The target is a DUF427 domain-containing protein, and the binder is a nanobody whose three variable loops, CDR1 to CDR3, face a patch of its strands and loops. Nothing here comes from a binding experiment: every structure and every outcome is computed.

Target sequence: MPKAIWNGAVLAESDKCEIVENNYYFPPDAIKREFFKDSSTHTTCGWKGVASYYSVEVDGQVNKDAAWYYPTPKDAAKNIAGYIAFWKGVKVEA

Starting nanobody: QVQLQESGGGLVQAGGSLRLSCAASGNISSINNMGWYRQAPGKERELVAGIANDGQTFYADSVKGRFTISRDNAKNTVYLQMNSLKPEDTAVYYCAVDRRVIPGGPETEIYWGQGTQVTVSS

The two are predicted to dock like this:
């Protein structure tokens, strides 16, 4: 079962991930919300639309903008609407 | 920093077929999605079909079942096979690729071809 792990904590775990462009996208109900902080950062993917971000905080350590998601994706990415993907040193173990 | 060279447009009768090609060159190491947009006179540019590096595809509803996108990753070339063409398909077709801004991240920058005219006569 895929897991996202950072700084010794499991941030998300699900067997219902979508895999897009070699990224595991976790369902929104699969993340452990206590580790996630809202971020004002937004970036654009031309195909998927505007990405929103979370920062991840574990034991007082912050990984800024370590997770992204598309709340209102373009049609090409509607299968991952609201799903969360990780980067910046967050490990995803299948 | 990415150059796109399109070919294969032209004039065709309704019901006919065309195959578009687009080769990417230059700084191609981070190319992710490749695809085709089109723009008819007086209309906004719309995505027609796309194909990701892993082979996943997208098609606009108006072309599903008639158009097929494919890519050759060794040549960084994307193809659009257009069958059962209709006068409504008449447009300038633009090759597009996106390239990741930062490796591993979601942000991309789109690069555009010069466009190739497709004209479908009734």
């Amino acid at each position: 079962m895929p897991k996202a792990i950072w700084n010794g904590a499991v941030l998300a775990e699900s067997d219902k991930c979508e895999i897009v462009e070699n990224n595991y996208y976790f369902p929104p109900d699969a993340i452990k919300r206590e580790f996630f902080k809202d971020s004002s950062t937004h970036t654009t993917c031309g195909w998927k639309g505007v990405a929103s971000y979370y920062s991840v905080e574990v034991d007082g350590q912050v990984n800024k903008d370590a997770a992204w998601y598309y709340p209102t994706p373009k049609d090409a990415a509607k299968n991952i609407a609201g799903y969360i993907a990780f980067w910046k040193g967050v490990k995803v173990e299948a | 920093q990415v150059q796109l060279q399109e070919s294969g447009g032209g004039l065709v009768q309704a019901g006919g077929s065309l195959r578009l090609s687009c080769a990417a060159s230059g700084n191609i190491s981070s190319i992710n999605n490749m695809g085709w947009y089109r723009q008819a006179p007086g209309k906004e540019r719309e995505l027609v079909a796309g194909i990701a590096n892993d082979g996943q595809t997208f098609y606009a509803d108006s072309v599903k079942g008639r158009f097929t996108i494919s890519r050759d990753n060794a040549k960084n070339t994307v193809y659009l096979q257009m069958n059962s063409l209709k006068p409504e398909d008449t447009a300038v077709y633009y090759c597009a690729v996106d390239r990741r801004v930062i490796p591993g991240g979601p942000e991309t920058e789109i690069y555009w071809g010069q466009g190739t005219q497709v004209t479908v006569s009734s």

The site includes the target's stretches from I19 to N22 and from T43 to W47, the aromatic residues Y53, W68, Y70 and W87, and A51, D75 and A76. Numbering is sequential along each chain, with no antibody scheme. A "position" always belongs to the binder, while a residue written like W47 is the target's unless stated otherwise. Each candidate is built on the best design so far, the reference, and compared with it.

Q: In CDR3, take D to E at position 98 and E to S at position 107. The aspartate grazes C45 and W47, and the glutamate rests on T43. True or false: predicted binding falls below that of the reference?

A: True, by a wide margin. The candidate has no reliable modelled pose, so contacts cannot tell us which mutation is responsible.

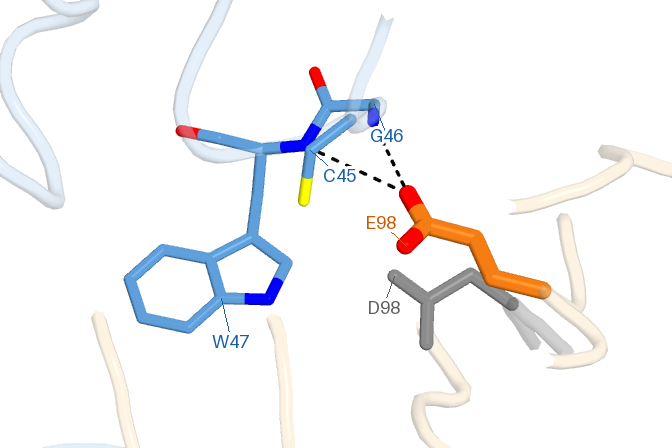
D to E at position 98 beside target C45, G46 and W47, with the old side chain gray, the new one orange and target residues blue. The close-ups each come from a single predicted structure, whose polar contacts are dashed; the description keeps to bonds found in a majority of the models.

Q: Combine D to E at position 98 with N to Y at position 32 in CDR1 and G to D at position 105 in CDR3. The aspartate grazes C45 and W47, the asparagine hydrogen-bonds to E21, and the glycine brushes W87. How does recognition of the target change?

A: Predicted recognition worsens greatly, again without a dependable pose. Both candidates so far share glutamate at position 98, but neither tests it alone.

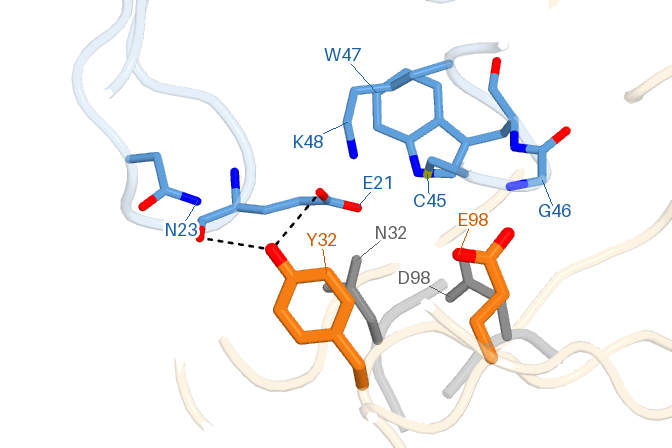
D to E at position 98 and N to Y at position 32, near target E21, C45, G46 and W47.

Q: Consider Q to F at position 56 in CDR2 and P to L at position 106 in CDR3. The glutamine hydrogen-bonds to the I19 backbone, and the proline nestles among Y53, W68 and W87. Gain, loss or neutral for binding?

A: A large predicted loss, with no trustworthy pose. Removing a polar side chain or loosening a proline-stiffened loop could each contribute.

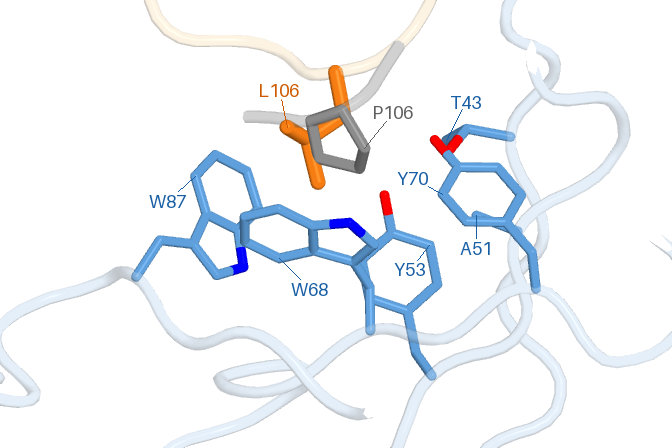
P to L at position 106, among target Y53, W68, Y70 and W87.

Q: Now take N to T at position 33 in CDR1 and G to V at position 50 in CDR2. The asparagine hydrogen-bonds to E21 and lies against W47, which the glycine hardly reaches. True or false: this binder is expected to bind less well?

A: False; it is predicted to bind better, and both mutations enter the reference. Threonine keeps the old contacts and adds a hydrogen bond to W47, while valine and the binder's F58 settle against that ring. The binder's Y37 bonds to the G46 backbone and its D61 pairs with K78, although its R100 loses a salt bridge to E21. Fuller enclosure of W47 may explain the gain.

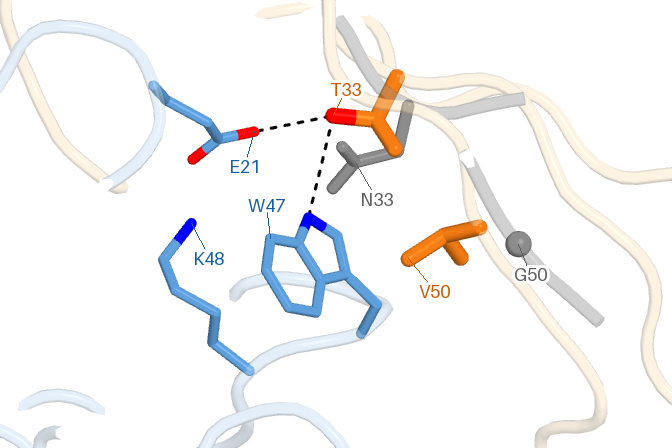
N to T at position 33 and G to V at position 50, with target E21, W47 and K48.

Q: The asparagine at position 32 hydrogen-bonds to E21, while the one at position 53 in CDR2 has no lasting contact. How do N to Y at position 32 and N to S at position 53 alter recognition?

A: Predicted recognition is about the same, and the reference stays. Neither new residue holds the target steadily, which suggests that this bond to E21 is dispensable here.

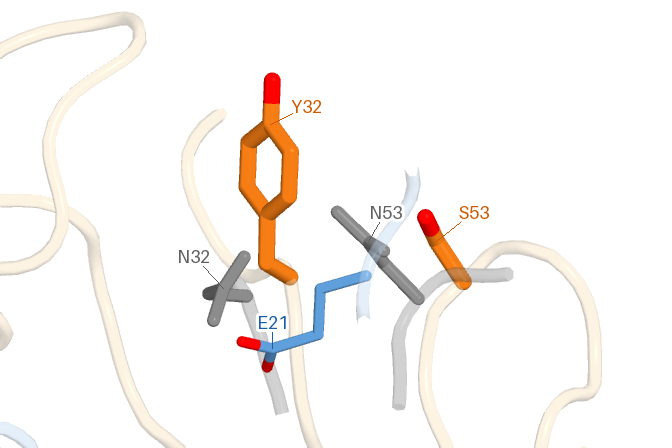
N to Y at position 32 and N to S at position 53, with target E21.

Q: In CDR3, pair D to E at position 98 with I to H at position 102. The aspartate skims G46 and W47, and the isoleucine leans on W87. Would you label this a gain, a loss or neutral?

A: A large predicted gain, and both mutations carry forward. Glutamate hydrogen-bonds to the backbone of G46 and W47, and histidine stays against W87, though the binder's T33 loses its E21 bond and its packing against W47. One extra methylene plausibly brings the carboxylate within reach of the backbone NH groups. Yet the same glutamate appears in two poor candidates, so context seems to matter, and histidine may share the credit.

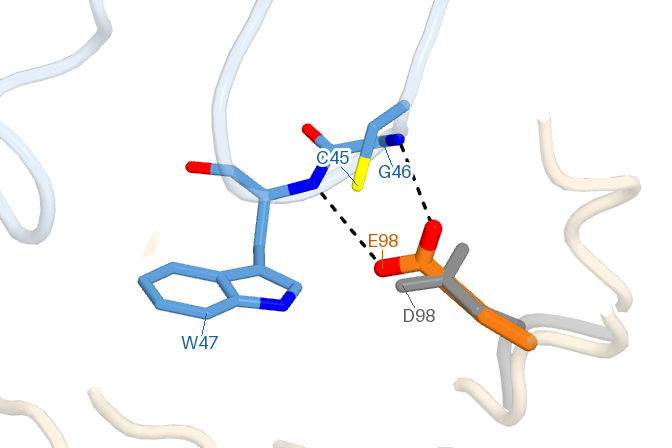
D to E at position 98, beside target C45, G46 and W47.

Q: Try V to G at position 50, D to P at position 54 in CDR2 and I to V at position 110 in CDR3. The old valine presses on W47, the aspartate grazes N22, and the isoleucine grazes G46. True or false: modelled binding weakens?

A: False; it improves, and this candidate becomes the reference. Proline sits against N22, glycine makes no steady contact, and the new valine still only grazes G46. The binder's T33, A52 and F58 gain packing against W47, E21 and A76 respectively, while its Y37 loses its bonds to the target backbone. Proline may steady CDR2 in a useful shape, though its effect is not isolated.

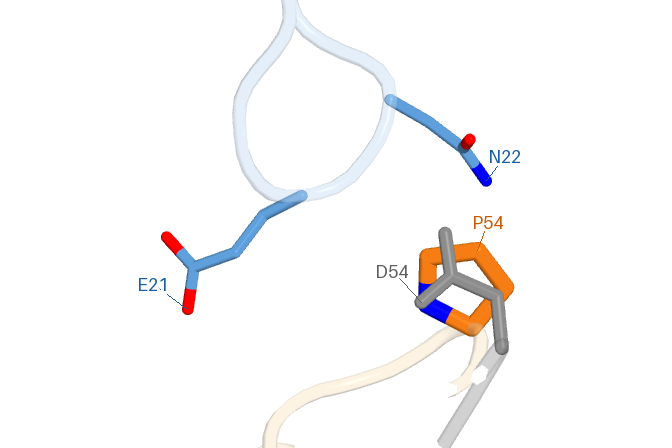
D to P at position 54, with target E21 and N22.

Q: Next come N to H at position 53 and P to M at position 106. The asparagine just reaches E21, and the proline rests on Y53 and W68. What happens to recognition?

A: It is essentially unchanged in the prediction, so neither mutation is kept. Histidine hydrogen-bonds to N22, and methionine covers Y53, W68 and W87 while its backbone bonds to Y70. The salt bridge from the binder's R100 to E21, present again in the reference, disappears. Added contacts may be offset by a more flexible loop.

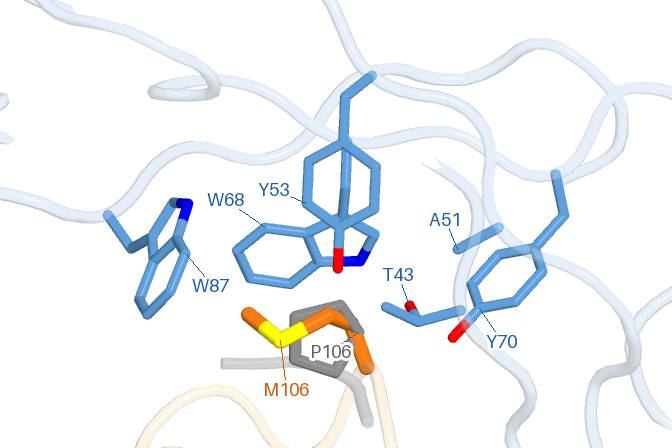
P to M at position 106, among target Y53, W68, Y70 and W87.

Q: Take H to M at position 102 and E to N at position 107, where the old residues lie against W87 and T43 respectively. Gain, loss or neutral?

A: A heavy loss in predicted binding. Both replacements keep those contacts. The binder's R100 loses its salt bridge, but earlier candidates tolerate that, so the contacts leave this drop unexplained.

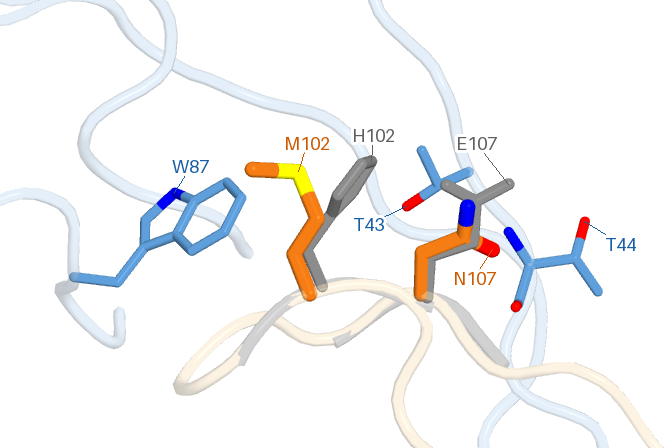
E to N at position 107 and H to M at position 102, with target T43, T44 and W87.

Q: Consider N to S at position 32, P to Y at position 54 and G to E at position 105. The asparagine bonds to E21, the proline meets N22, and the glycine brushes W68 and W87. True or false: the binder no longer matches the reference in predicted binding?

A: True; it falls far short. Serine scarcely reaches E21, tyrosine stays on N22, and glutamate moves against W87 as the binder's H102 leaves it. A side chain at position 105 may crowd the histidine out.

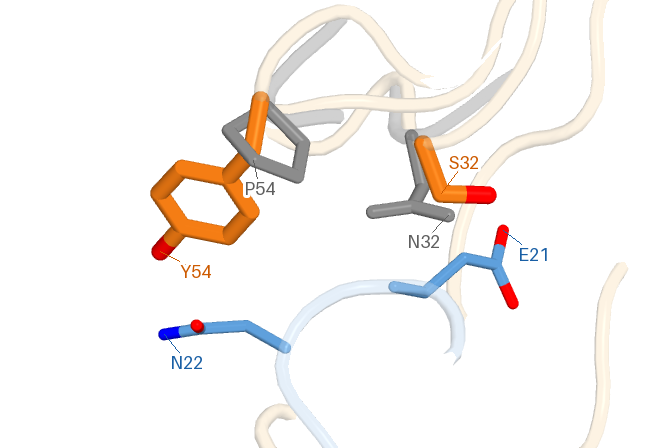
P to Y at position 54 and N to S at position 32, with target E21 and N22.

Q: The phenylalanine at position 58 in CDR2 touches W47 and A76, and the glutamate at position 107 touches T43. How do F to W at position 58 and E to P at position 107 affect recognition?

A: Modelled recognition worsens sharply. Tryptophan keeps both partners, but proline trades T43 for glancing contacts. The binder's T33 and P54 lose their packing, and its E98 comes close to the like-charged E21. These scattered changes suggest a shifted interface.

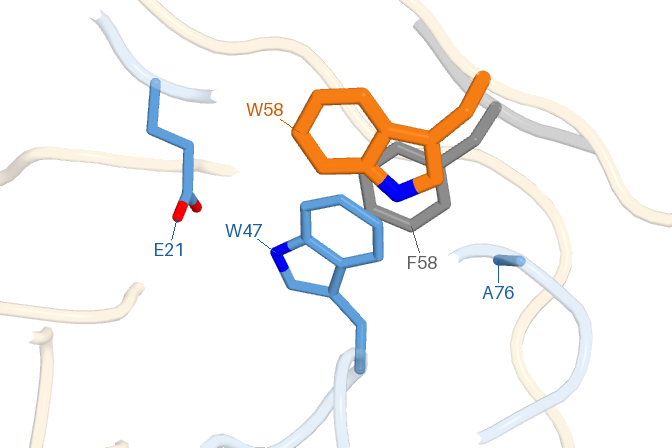
F to W at position 58, with target E21, W47 and A76.

Q: Combine P to R at position 54, P to L at position 103 in CDR3 and E to Y at position 107. In order, the old residues rest on N22, graze W87 and rest on T43. Which label fits: gain, loss or neutral?

A: Loss, and a large one in the prediction. Arginine only skims N22, and the binder's A52 and R100 lose their hold on E21, while leucine and tyrosine preserve the old contacts. Removing two prolines may leave the loops less ready to bind.

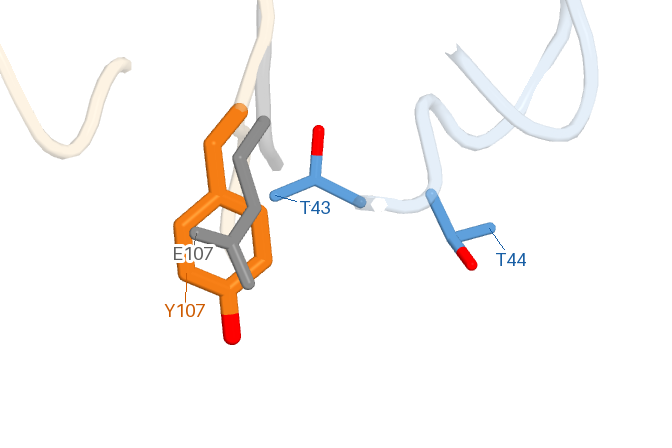
E to Y at position 107, beside target T43 and T44.

Q: Take H to S at position 102, P to E at position 103 and E to L at position 107. The histidine leans on W87, the proline brushes it, and the glutamate meets T43. True or false: expected binding declines?

A: True, steeply. Leucine reaches T43 and W87, but serine hardly touches W87 and the new glutamate finds no steady partner. The binder's E98 also loses its bond to G46. Serine may be too small to cover the tryptophan, though other changes accompany it.

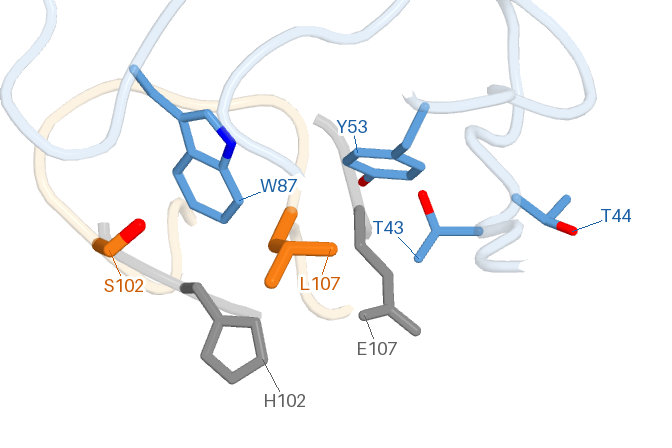
E to L at position 107 and H to S at position 102, with target T43, T44, Y53 and W87.

Q: Now try P to D at position 54 and T to S at position 108 in CDR3. The proline sits on N22; the threonine pairs backbone to backbone with T44 and hydrogen-bonds to the G46 backbone. How does recognition respond?

A: It is predicted to worsen greatly. Serine keeps both bonds, while aspartate only grazes E21 and N22. An acid near E21, the lost proline rigidity or the missing threonine methyl could each be costly.

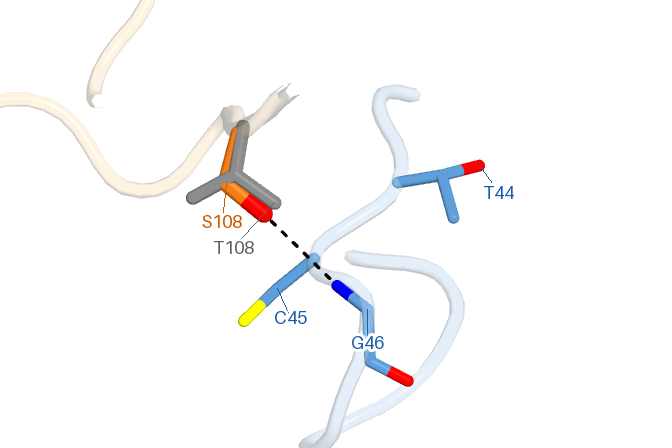
T to S at position 108, with target T44, C45 and G46.

Q: Consider G to K at position 105 and P to R at position 106. The glycine lightly touches W68 and W87, and the proline lies on Y53 and W68. Gain, loss or neutral?

A: A large computed loss. Arginine contacts all three rings and lysine grazes W87, but the binder's H102 comes off W87. Two long, charged side chains may distort this turn.

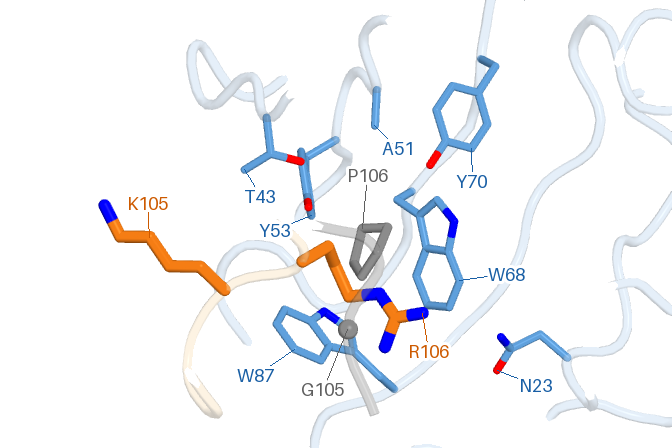
P to R at position 106 and G to K at position 105, among target Y53, W68, Y70 and W87.

Q: Take F to K at position 58 and E to K at position 107, replacing a ring against W47 and A76 and an acid against T43. True or false: the candidate is predicted to bind less well than the reference?

A: True, far less well. The lysines reach the same partners, while the binder's P54 slips off N22. A flexible, charged chain is probably a poor substitute for a ring on a nonpolar surface, and the charge reversal may also matter.

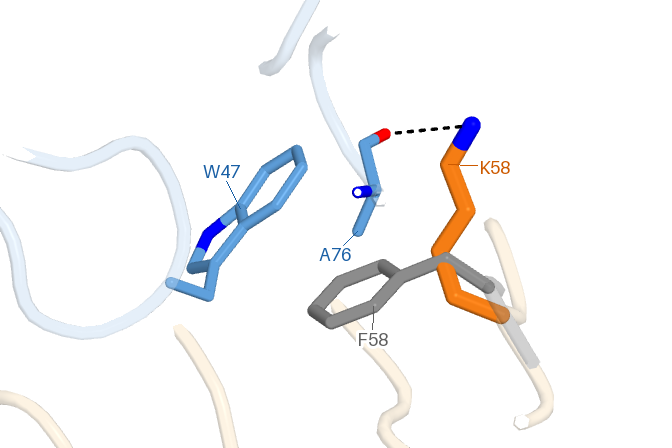
F to K at position 58, with target W47 and A76.

Q: Combine Q to L at position 56, F to W at position 58 and G to I at position 105. The glutamine touches V20 and bonds to the E21 backbone, the phenylalanine meets W47 and A76, and the glycine skims W68 and W87. How is recognition altered?

A: Predicted recognition is much worse, and no reliable pose emerges. Added bulk or the loss of glutamine's amide may be responsible.

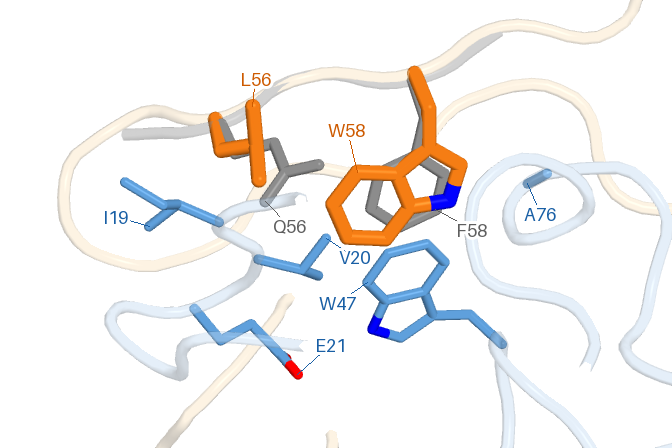
F to W at position 58 and Q to L at position 56, laid onto the reference pose near target V20, E21, W47 and A76.

Q: Try F to L at position 58, P to S at position 106 and E to Q at position 107. The phenylalanine contacts W47 and A76, the proline Y53 and W68, and the glutamate T43. Is this a gain, a loss or neutral?

A: A large predicted loss. The binder cannot be placed with confidence, so thinner packing against the target's aromatic rings is only a guess at the cause.

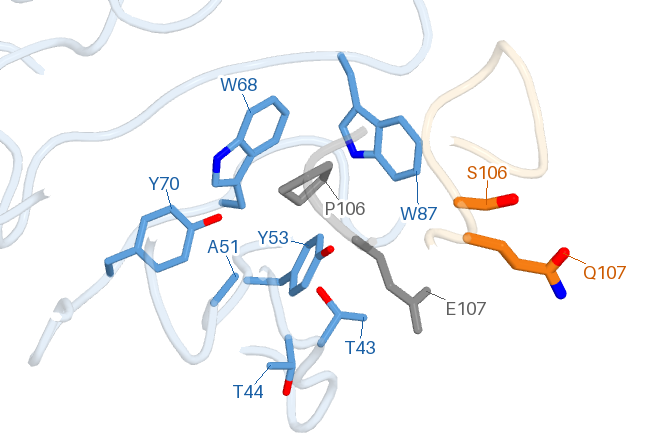
P to S at position 106 and E to Q at position 107, laid onto the reference pose near target T43, Y53, W68 and W87.

Q: Pair N to S at position 53 with E to Y at position 107. The asparagine grazes E21, and the glutamate rests on T43. True or false: modelled binding drops?

A: True, and greatly. Serine brushes E21 and N22, and tyrosine stays on T43, so the contacts offer little explanation. Because the same serine is tolerated in an earlier candidate, suspicion falls on position 107.

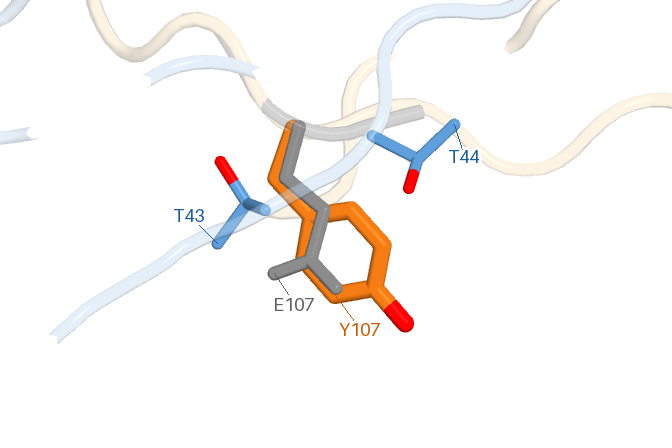
E to Y at position 107, with target T43 and T44.

The best design is the seventh candidate, predicted to bind far better than the start, with a confidently modelled interface. It carries N to T at position 33, D to P at position 54, D to E at position 98, I to H at position 102 and I to V at position 110. Position 50 has returned to glycine.

Final nanobody: QVQLQESGGGLVQAGGSLRLSCAASGNISSINTMGWYRQAPGKERELVAGIANPGQTFYADSVKGRFTISRDNAKNTVYLQMNSLKPEDTAVYYCAVERRVHPGGPETEVYWGQGTQVTVSS

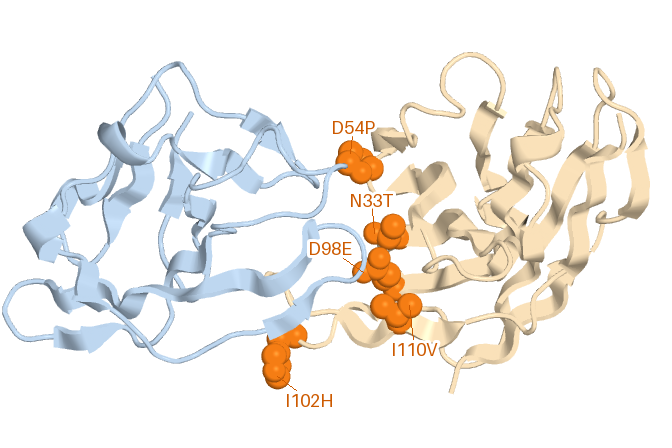
The whole final complex, with the target pale blue, the binder pale orange and side chains that differ from the start as orange spheres.

So what does this target want? The predictions favor hydrogen bonds to its backbone between T44 and W47, supplied by glutamate at position 98 and threonine at position 108. They also favor covering its aromatic rings: threonine at position 33 and phenylalanine at position 58 on W47, histidine at position 102 on W87, and proline at position 106 on Y53 and W68, where methionine also appears tolerable. From V20 to N22, they favor proline at position 54 and glutamine at position 56. Positions 32 and 53 look more forgiving, and the salt bridge from position 100 to E21 appears dispensable.

The predictions argue against replacing glycine at position 105 or glutamate at position 107, and against giving up proline at position 54 or phenylalanine at position 58. Every candidate that does so fares far worse, although each carries other mutations too. Keeping the same contact partners is not enough to preserve predicted binding here, so loop shape and charge probably deserve equal care.